Interviewer: What is the target?

Designer: It is a phage tail assembly protein from Mycobacteroides, or possibly one domain of it.

Interviewer: And where does the binder sit?

Designer: On a mostly helical surface, where nonpolar side chains are bordered by charged ones. The binder, a 66-residue minibinder, lays its long second helix across this site.

Interviewer: Here is the target sequence: MSNTFNLSDMVADADQKYAPVAIDLGGGDVVILRNVLRIKPGPRKEALSLIKQIQSLTESTDEGAEMSEEDLDAVNELQEKILYLAADKPELLNNAVGGDPMIIMEIFNRWMESTQAGEASSSES

And here is the starting binder: MKKYRPLLERLQREAREALAGVTGPGADEVHEIAEMMVLLAYLRAFSGDLERQFYDYYYLGRPPNR

Structure prediction before any mutation:
Amino acid sequence: MSNTFNLSDMVADADQKYAPVAIDLGGGDVVILRNVLRIKPGPRKEALSLIKQIQSLTESTDEGAEMSEEDLDAVNELQEKILYLAADKPELLNNAVGGDPMIIMEIFNRWMESTQAGEASSSES
Amino acid sequence: MKKYRPLLERLQREAREALAGVTGPGADEVHEIAEMMVLLAYLRAFSGDLERQFYDYYYLGRPPNR
Repeated sequence: MSNTFNLSDMVADADQKYAPVAIDLGGGDVVILRNVLRIKPGPRKEALSLIKQIQSLTESTDEGAEMSEEDLDAVNELQEKILYLAADKPELLNNAVGGDPMIIMEIFNRWMESTQAGEASSSES
Repeated sequence: MKKYRPLLERLQREAREALAGVTGPGADEVHEIAEMMVLLAYLRAFSGDLERQFYDYYYLGRPPNR
């Protein structure tokens, strides 16, 4: 392609690279989970600290073994806290999820996938 | 989860190489974001194992294997 770009296409490409995850809660409510590049510096530092705690818990588990119940609970709680740091409406997300660990994990995985998808597009350029 | 350690070490090395020479104002933020991206890629690599363990524990009520 040439060096000429359509502005609308450039905006859409940037939005796709760093797109948030939208969680439809039903009843017209939507919660936005920000891409890591869009989280403000303070909450981003805190989120990094929590991600490092998840890493530490996973590294304390011997090879071939599974995490203990306590460690699984701890990871799930850390995932939830990270989601609240990324969310535009964390109380609304909390009310809708109700502490369900499987839903928390699923949302966290989708949030991670969204970040990785943007990273893959960026690395191509 | 030590089987993913070589992946983490590779991603960290690749990030250091990609950011070689990034210095001055704002460099700390760039390195912080890169560290987050590396750790999230690492966590994603074992997310399937973790998802299975969560399912066994929370849904089926089975204790984790040792």

How are the substitutions judged?

Designer: Each is made on the best design so far, the reference, and compared with it. All the structures and outcomes are computed from models of the interface, and none is measured.

Interviewer: The first round is M1P. What happens?

Designer: Predicted affinity is higher, so this becomes the reference. The binder's first residue lies in a loop and rests against target T58, whether it is methionine or proline. Proline is compact and restricts the backbone, so it may make the same contact with less flexibility to lose.

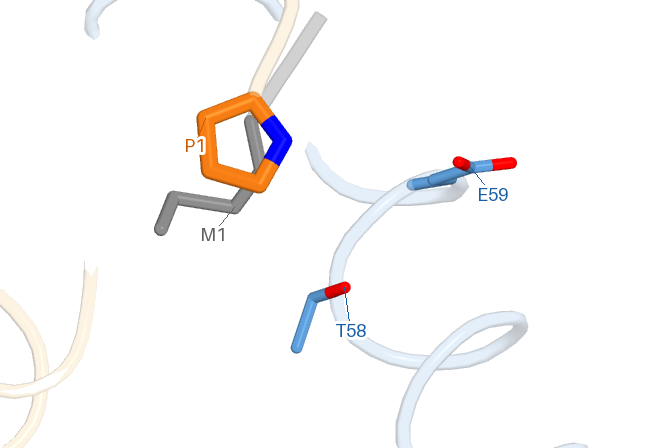
Binder substitution M1P near target T58 and E59, with the old side chain gray, the new one orange and target residues blue. These views use one predicted model apiece and draw its polar contacts as dashes; the text goes by what most predictions agree on, which may be fewer bonds.

Interviewer: What about M36I, in the second helix?

Designer: Predicted affinity is about the same, and M36 stays. Isoleucine meets target V36, R44 and L48 just as methionine does, while binder M37 and L40 settle against target T115. This spot seems to accept either a flexible or a branched nonpolar side chain.

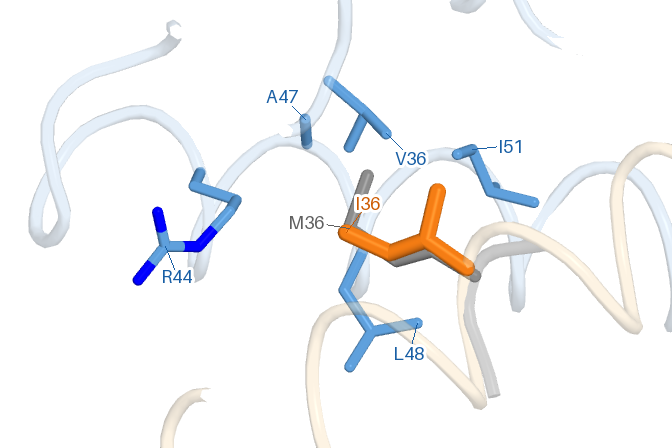
M36I among target V36, R44, A47, L48 and I51.

Interviewer: Back at the first position, how does P1L fare?

Designer: It is predicted to bind worse, so proline remains. Leucine keeps the contact with target T58 and reaches target M67, and binder Q53 gains contact with target L72. Extra contact is no guarantee of improvement. Methionine and leucine both trail proline, which suggests that its small, rigid ring matters more than reach.

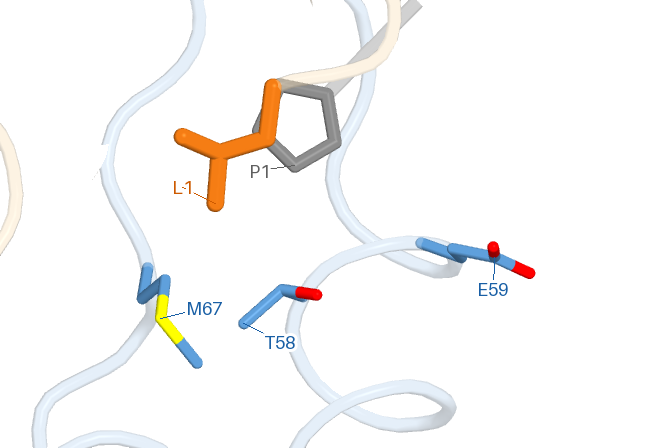
P1L beside target T58, E59 and M67.

Interviewer: And F54V?

Designer: There is no clear change in predicted affinity, and F54 is retained. The phenylalanine, in the second helix, lies against target L72, V75, N76, Q79 and M105. Valine keeps M105 but otherwise meets target P101 and M102. The new nonpolar partners may make up for those it leaves.

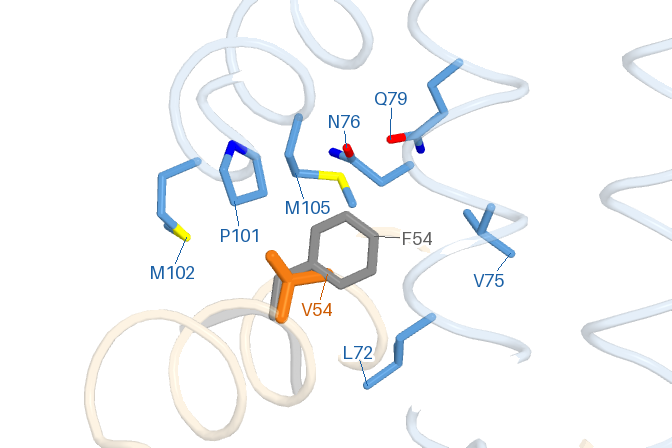
F54V with target L72, V75, N76, Q79, P101, M102 and M105.

Interviewer: What does F46L do in that same helix?

Designer: The design is predicted to bind better, and L46 joins P1 in the reference. Both side chains press on target T58, so no new partner explains the gain. Perhaps leucine fits against the small threonine more comfortably than a broad aromatic ring does.

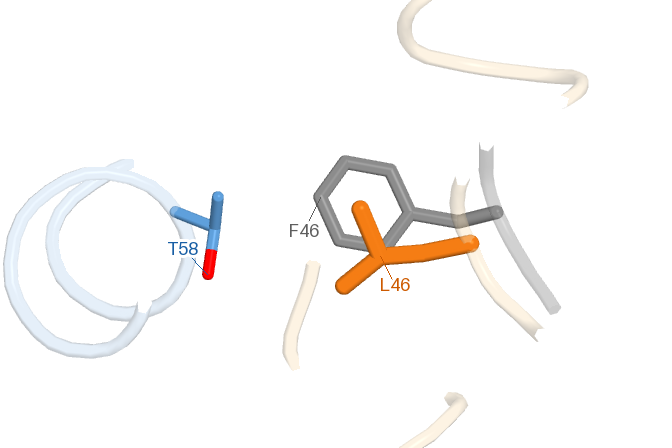
F46L next to target T58.

Interviewer: E51K reverses a charge. What is the result?

Designer: Predicted affinity hardly moves, so E51 stays. Lysine preserves this second-helix position's contact with target M105 and adds a salt bridge to target E106. An exposed salt bridge competes with water, which could explain why the pairing brings no clear benefit.

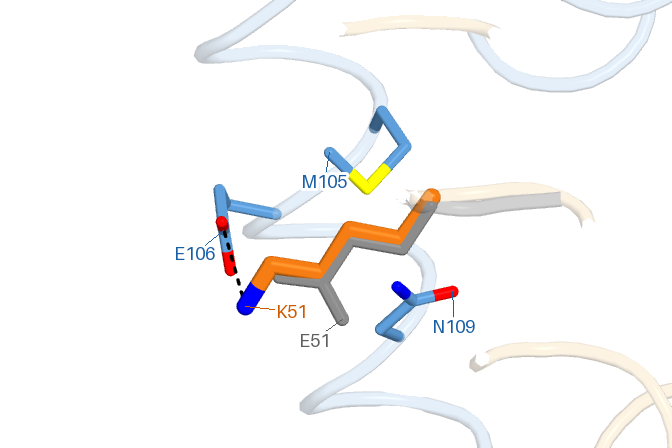
E51K near target M105, E106 and N109.

Interviewer: How about V22I?

Designer: It is predicted to bind about as well as the reference, and is not adopted. Neither side chain at this loop position has a lasting contact with the target. Binder L8 comes against target Q55, with no evident benefit.

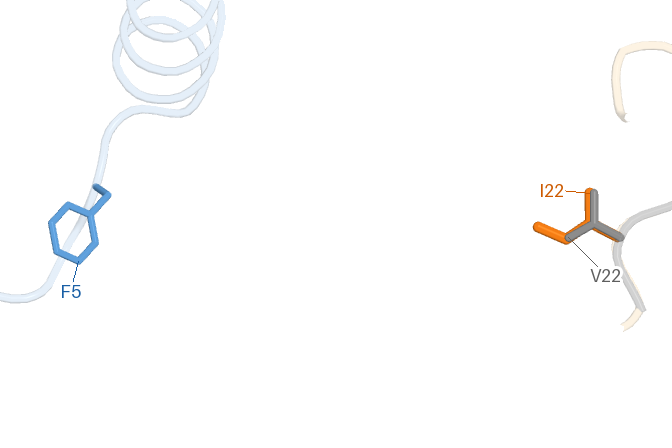
V22I with target F5.

Interviewer: P1L comes up again, now with L46 in place. How does it compare?

Designer: Once more, predicted affinity is lower, and P1 is kept. Here proline only grazes target T58 and T61, whereas leucine lies against target T58 and M67. Binder K2 also meets target T61 and D62, and binder L8 meets target Q55. Since proline is favored while touching so little, its value probably lies in shaping the start of the chain.

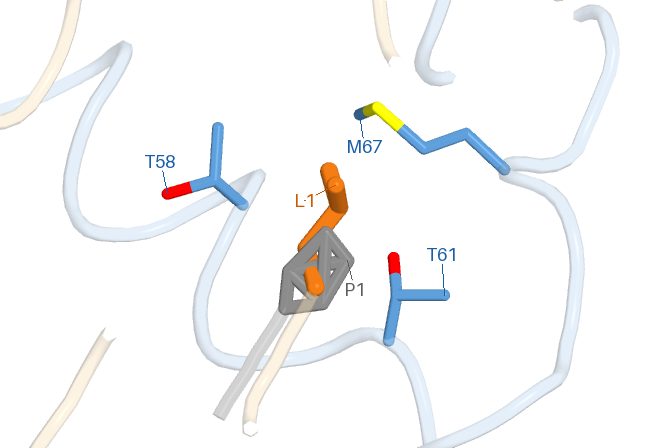
P1L near target T58, T61 and M67.

Interviewer: What follows from R5H, in the first helix?

Designer: Predicted affinity is essentially unchanged, and R5 remains. Arginine forms a salt bridge with target E59, which the shorter, mostly neutral histidine only brushes. Binder L8 again gains contact with target Q55. Either the bridge contributes little or that packing offsets its loss.

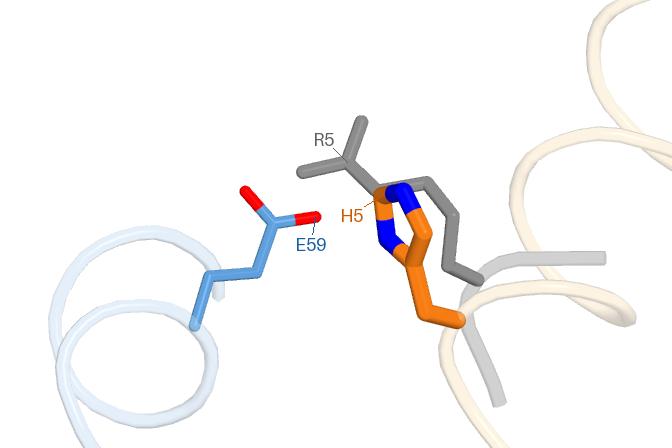
R5H opposite target E59.

Interviewer: And E29R, in the second helix?

Designer: This one is predicted to bind better, and the reference now carries P1, R29 and L46. The local chemistry does not explain it: glutamate packs against target R44 and forms a salt bridge, while arginine puts a like charge nearby.

Elsewhere, though, the backbone of binder K3 and Y4 gains hydrogen bonds to target D62, including a backbone-to-backbone bond from K3. Binder D56 also no longer sits close to the similarly charged target E66. I would infer that the binder settles a little differently, and that these distant gains outweigh the lost bridge.

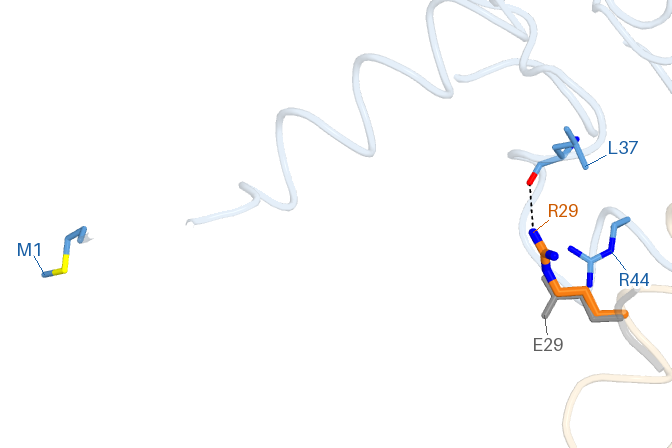
E29R with target M1, L37 and R44.

Interviewer: What does the round with R10F show?

Designer: Predicted affinity stays level, so R10 is kept. This first-helix arginine only skims target S125, and phenylalanine finds no regular partner. Binder R44 loses its packing against target Q116 at no apparent cost. Position 10 looks peripheral.

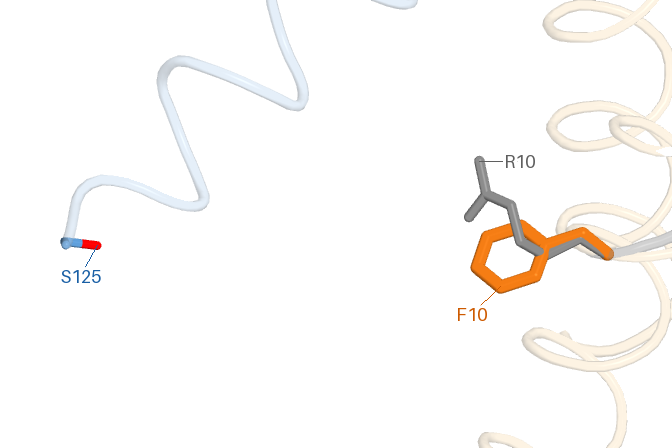
R10F near target S125.

Interviewer: How does E51F turn out?

Designer: Predicted affinity is much lower, and E51 stays. The ring touches target M102 as well as M105, and hydrogen bonds appear from binder Y42 to target T58 and from binder R44 to target Q116. However, the backbone bonds from binder K3 and Y4 to target D62 disappear. Given that glutamate and lysine are both tolerated, a bulky, rigid ring may shift the binder enough to break those bonds.

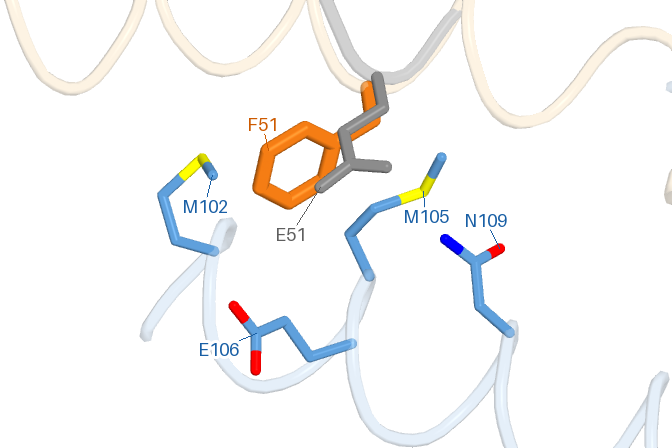
E51F beside target M102, M105, E106 and N109.

Interviewer: What about a small substitution, A41S?

Designer: It is predicted to bind worse, so alanine remains. Either residue makes only a glancing contact with target Q116. Binder Y42 gains a hydrogen bond to target T58, but the K3 and Y4 backbone bonds to target D62 go, and binder D56 again approaches target E66. Serine is less favorable in a helix than alanine, and may disturb how the second helix sits.

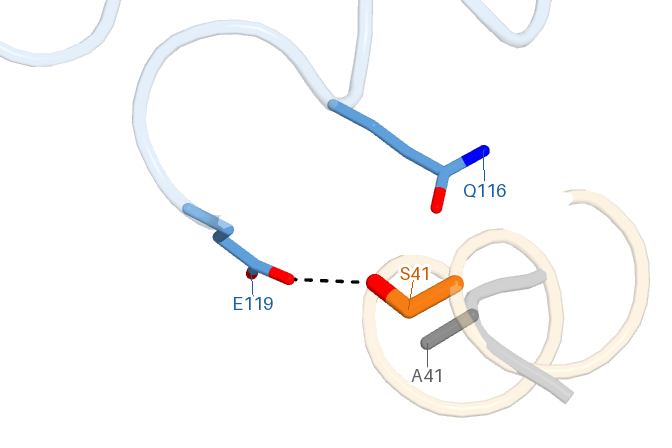
A41S near target Q116 and E119.

Interviewer: And Y55M, further along that helix?

Designer: The two designs have similar predicted affinity, and Y55 is retained. Tyrosine rests on target M102, while methionine scarcely reaches it. That suggests this particular contact carries little of the interface.

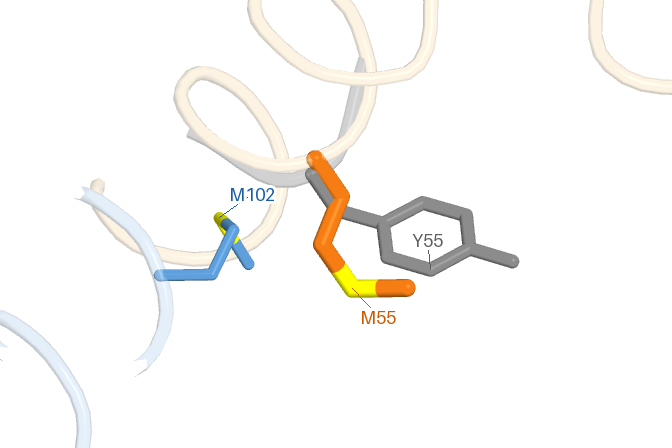
Y55M beside target M102.

Interviewer: What happens with I33Y?

Designer: The design is predicted to bind far worse, and I33 stays. From the second helix, isoleucine nestles against target L37 and R44, but tyrosine keeps only L37. Binder E51 comes close to the like charge of target E106, and the K3 and Y4 backbone bonds to target D62 are lost, although binder Y42 bonds to target T58. The ring is plausibly too large for this space and displaces the helix.

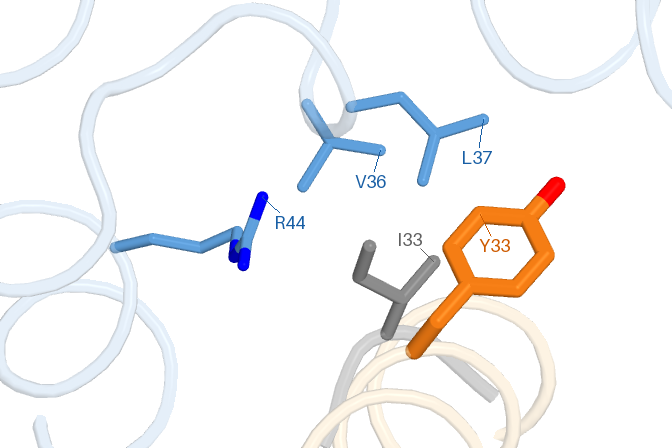
I33Y with target V36, L37 and R44.

Interviewer: How does L50M compare?

Designer: Its predicted affinity is lower, so leucine is kept. L50, also in the second helix, lightly touches target T58, T61, M67, L72, V75 and Q79. Methionine packs on M67 alone, and binder Q53 loses its contact with target L72. Leucine's branched shape may fill this hollow more evenly, making its light contacts useful together.

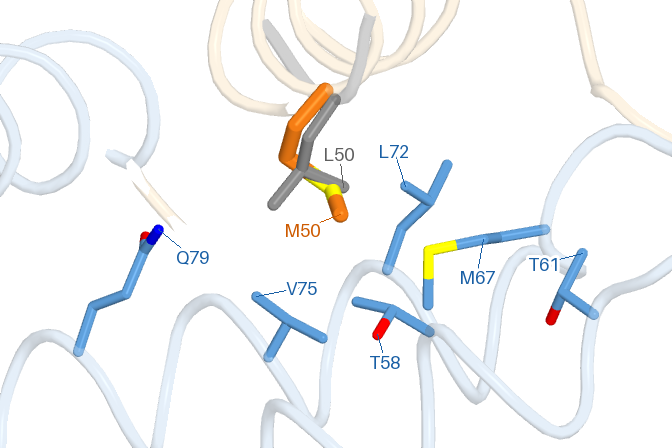
L50M among target T58, T61, M67, L72, V75 and Q79.

Interviewer: And Y42H?

Designer: Histidine is predicted to bind worse, leaving Y42 in place. This second-helix tyrosine lies against target Q55 and D62 and hydrogen bonds to D62, whereas histidine meets target E59 instead. Binder K3 loses its bonds to D62, binder K2 leaves target E63, and binder D56 nears target E66. Tyrosine's length and hydroxyl probably help hold D62 where the binder's backbone can reach it.

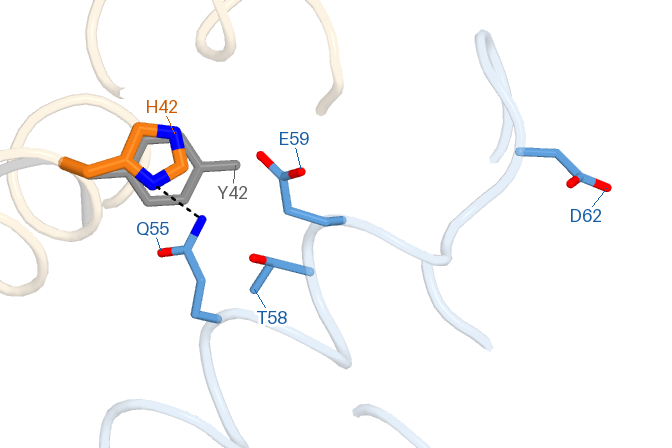
Y42H near target Q55, T58, E59 and D62.

Interviewer: What does Y4I do, in the first helix?

Designer: Predicted affinity is far lower, and Y4 is kept. Isoleucine retains the backbone hydrogen bond to target D62 but loses the ring's packing against it. Binder K3's bonds to D62 and binder K2's contact with target E63 also vanish, and new contacts from binder L46 to target T61 and D62 do not compensate. The ring seems to support the neighboring hydrogen bonds.

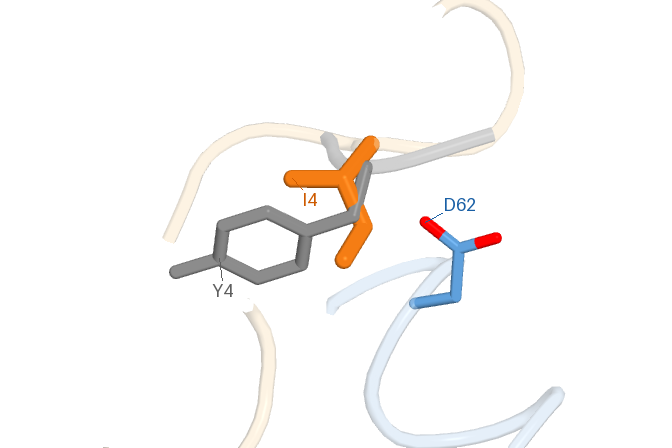
Y4I beside target D62.

Interviewer: Which design is best overall?

Designer: The one carrying M1P, E29R and F46L. Its modelled interface is confident, and it is predicted to bind far better than the starting design.

Its sequence is: PKKYRPLLERLQREAREALAGVTGPGADRVHEIAEMMVLLAYLRALSGDLERQFYDYYYLGRPPNR

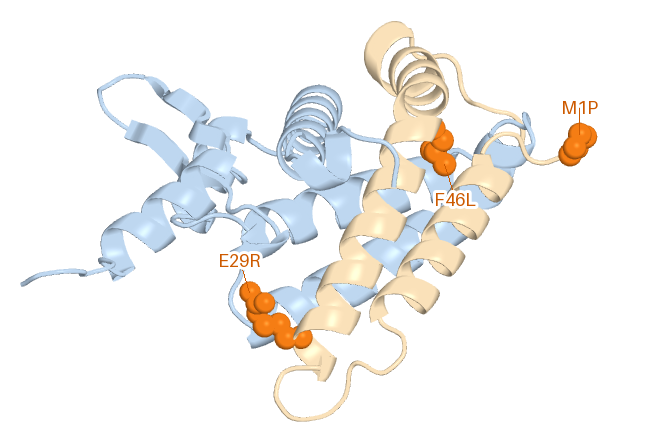
The whole final complex, with the target pale blue, the binder pale orange and the side chains that differ from the start as orange spheres.

Interviewer: So what does this target want from a binder?

Designer: The predictions favor a helix with well-fitted nonpolar side chains. Binder I33 meets target L37 and R44, position 36 accepts methionine or isoleucine, and leucine suits 46 and 50. Binder L39, L40 and L43 cover the patch around target I51, I54, W111 and M112, while binder Y57 and Y58 hydrogen bond to target D73, though those positions are untested.

They also favor holding target D62 with the binder's early backbone, supported by tyrosines at 4 and 42. Every substitution that loses binder K3's bonds to D62 is predicted to bind worse. Proline is preferred at position 1, and arginine at 29, apparently through indirect effects. Binder positions 5, 10, 22, 54 and 55 tolerate the replacements tried.

The models argue against aromatic rings at 33, 46 and 51, leucine at 1, serine at 41, methionine at 50, and shorter replacements for the tyrosines at 4 and 42. They favor preserving the fit around target D62 over adding an isolated contact or salt bridge.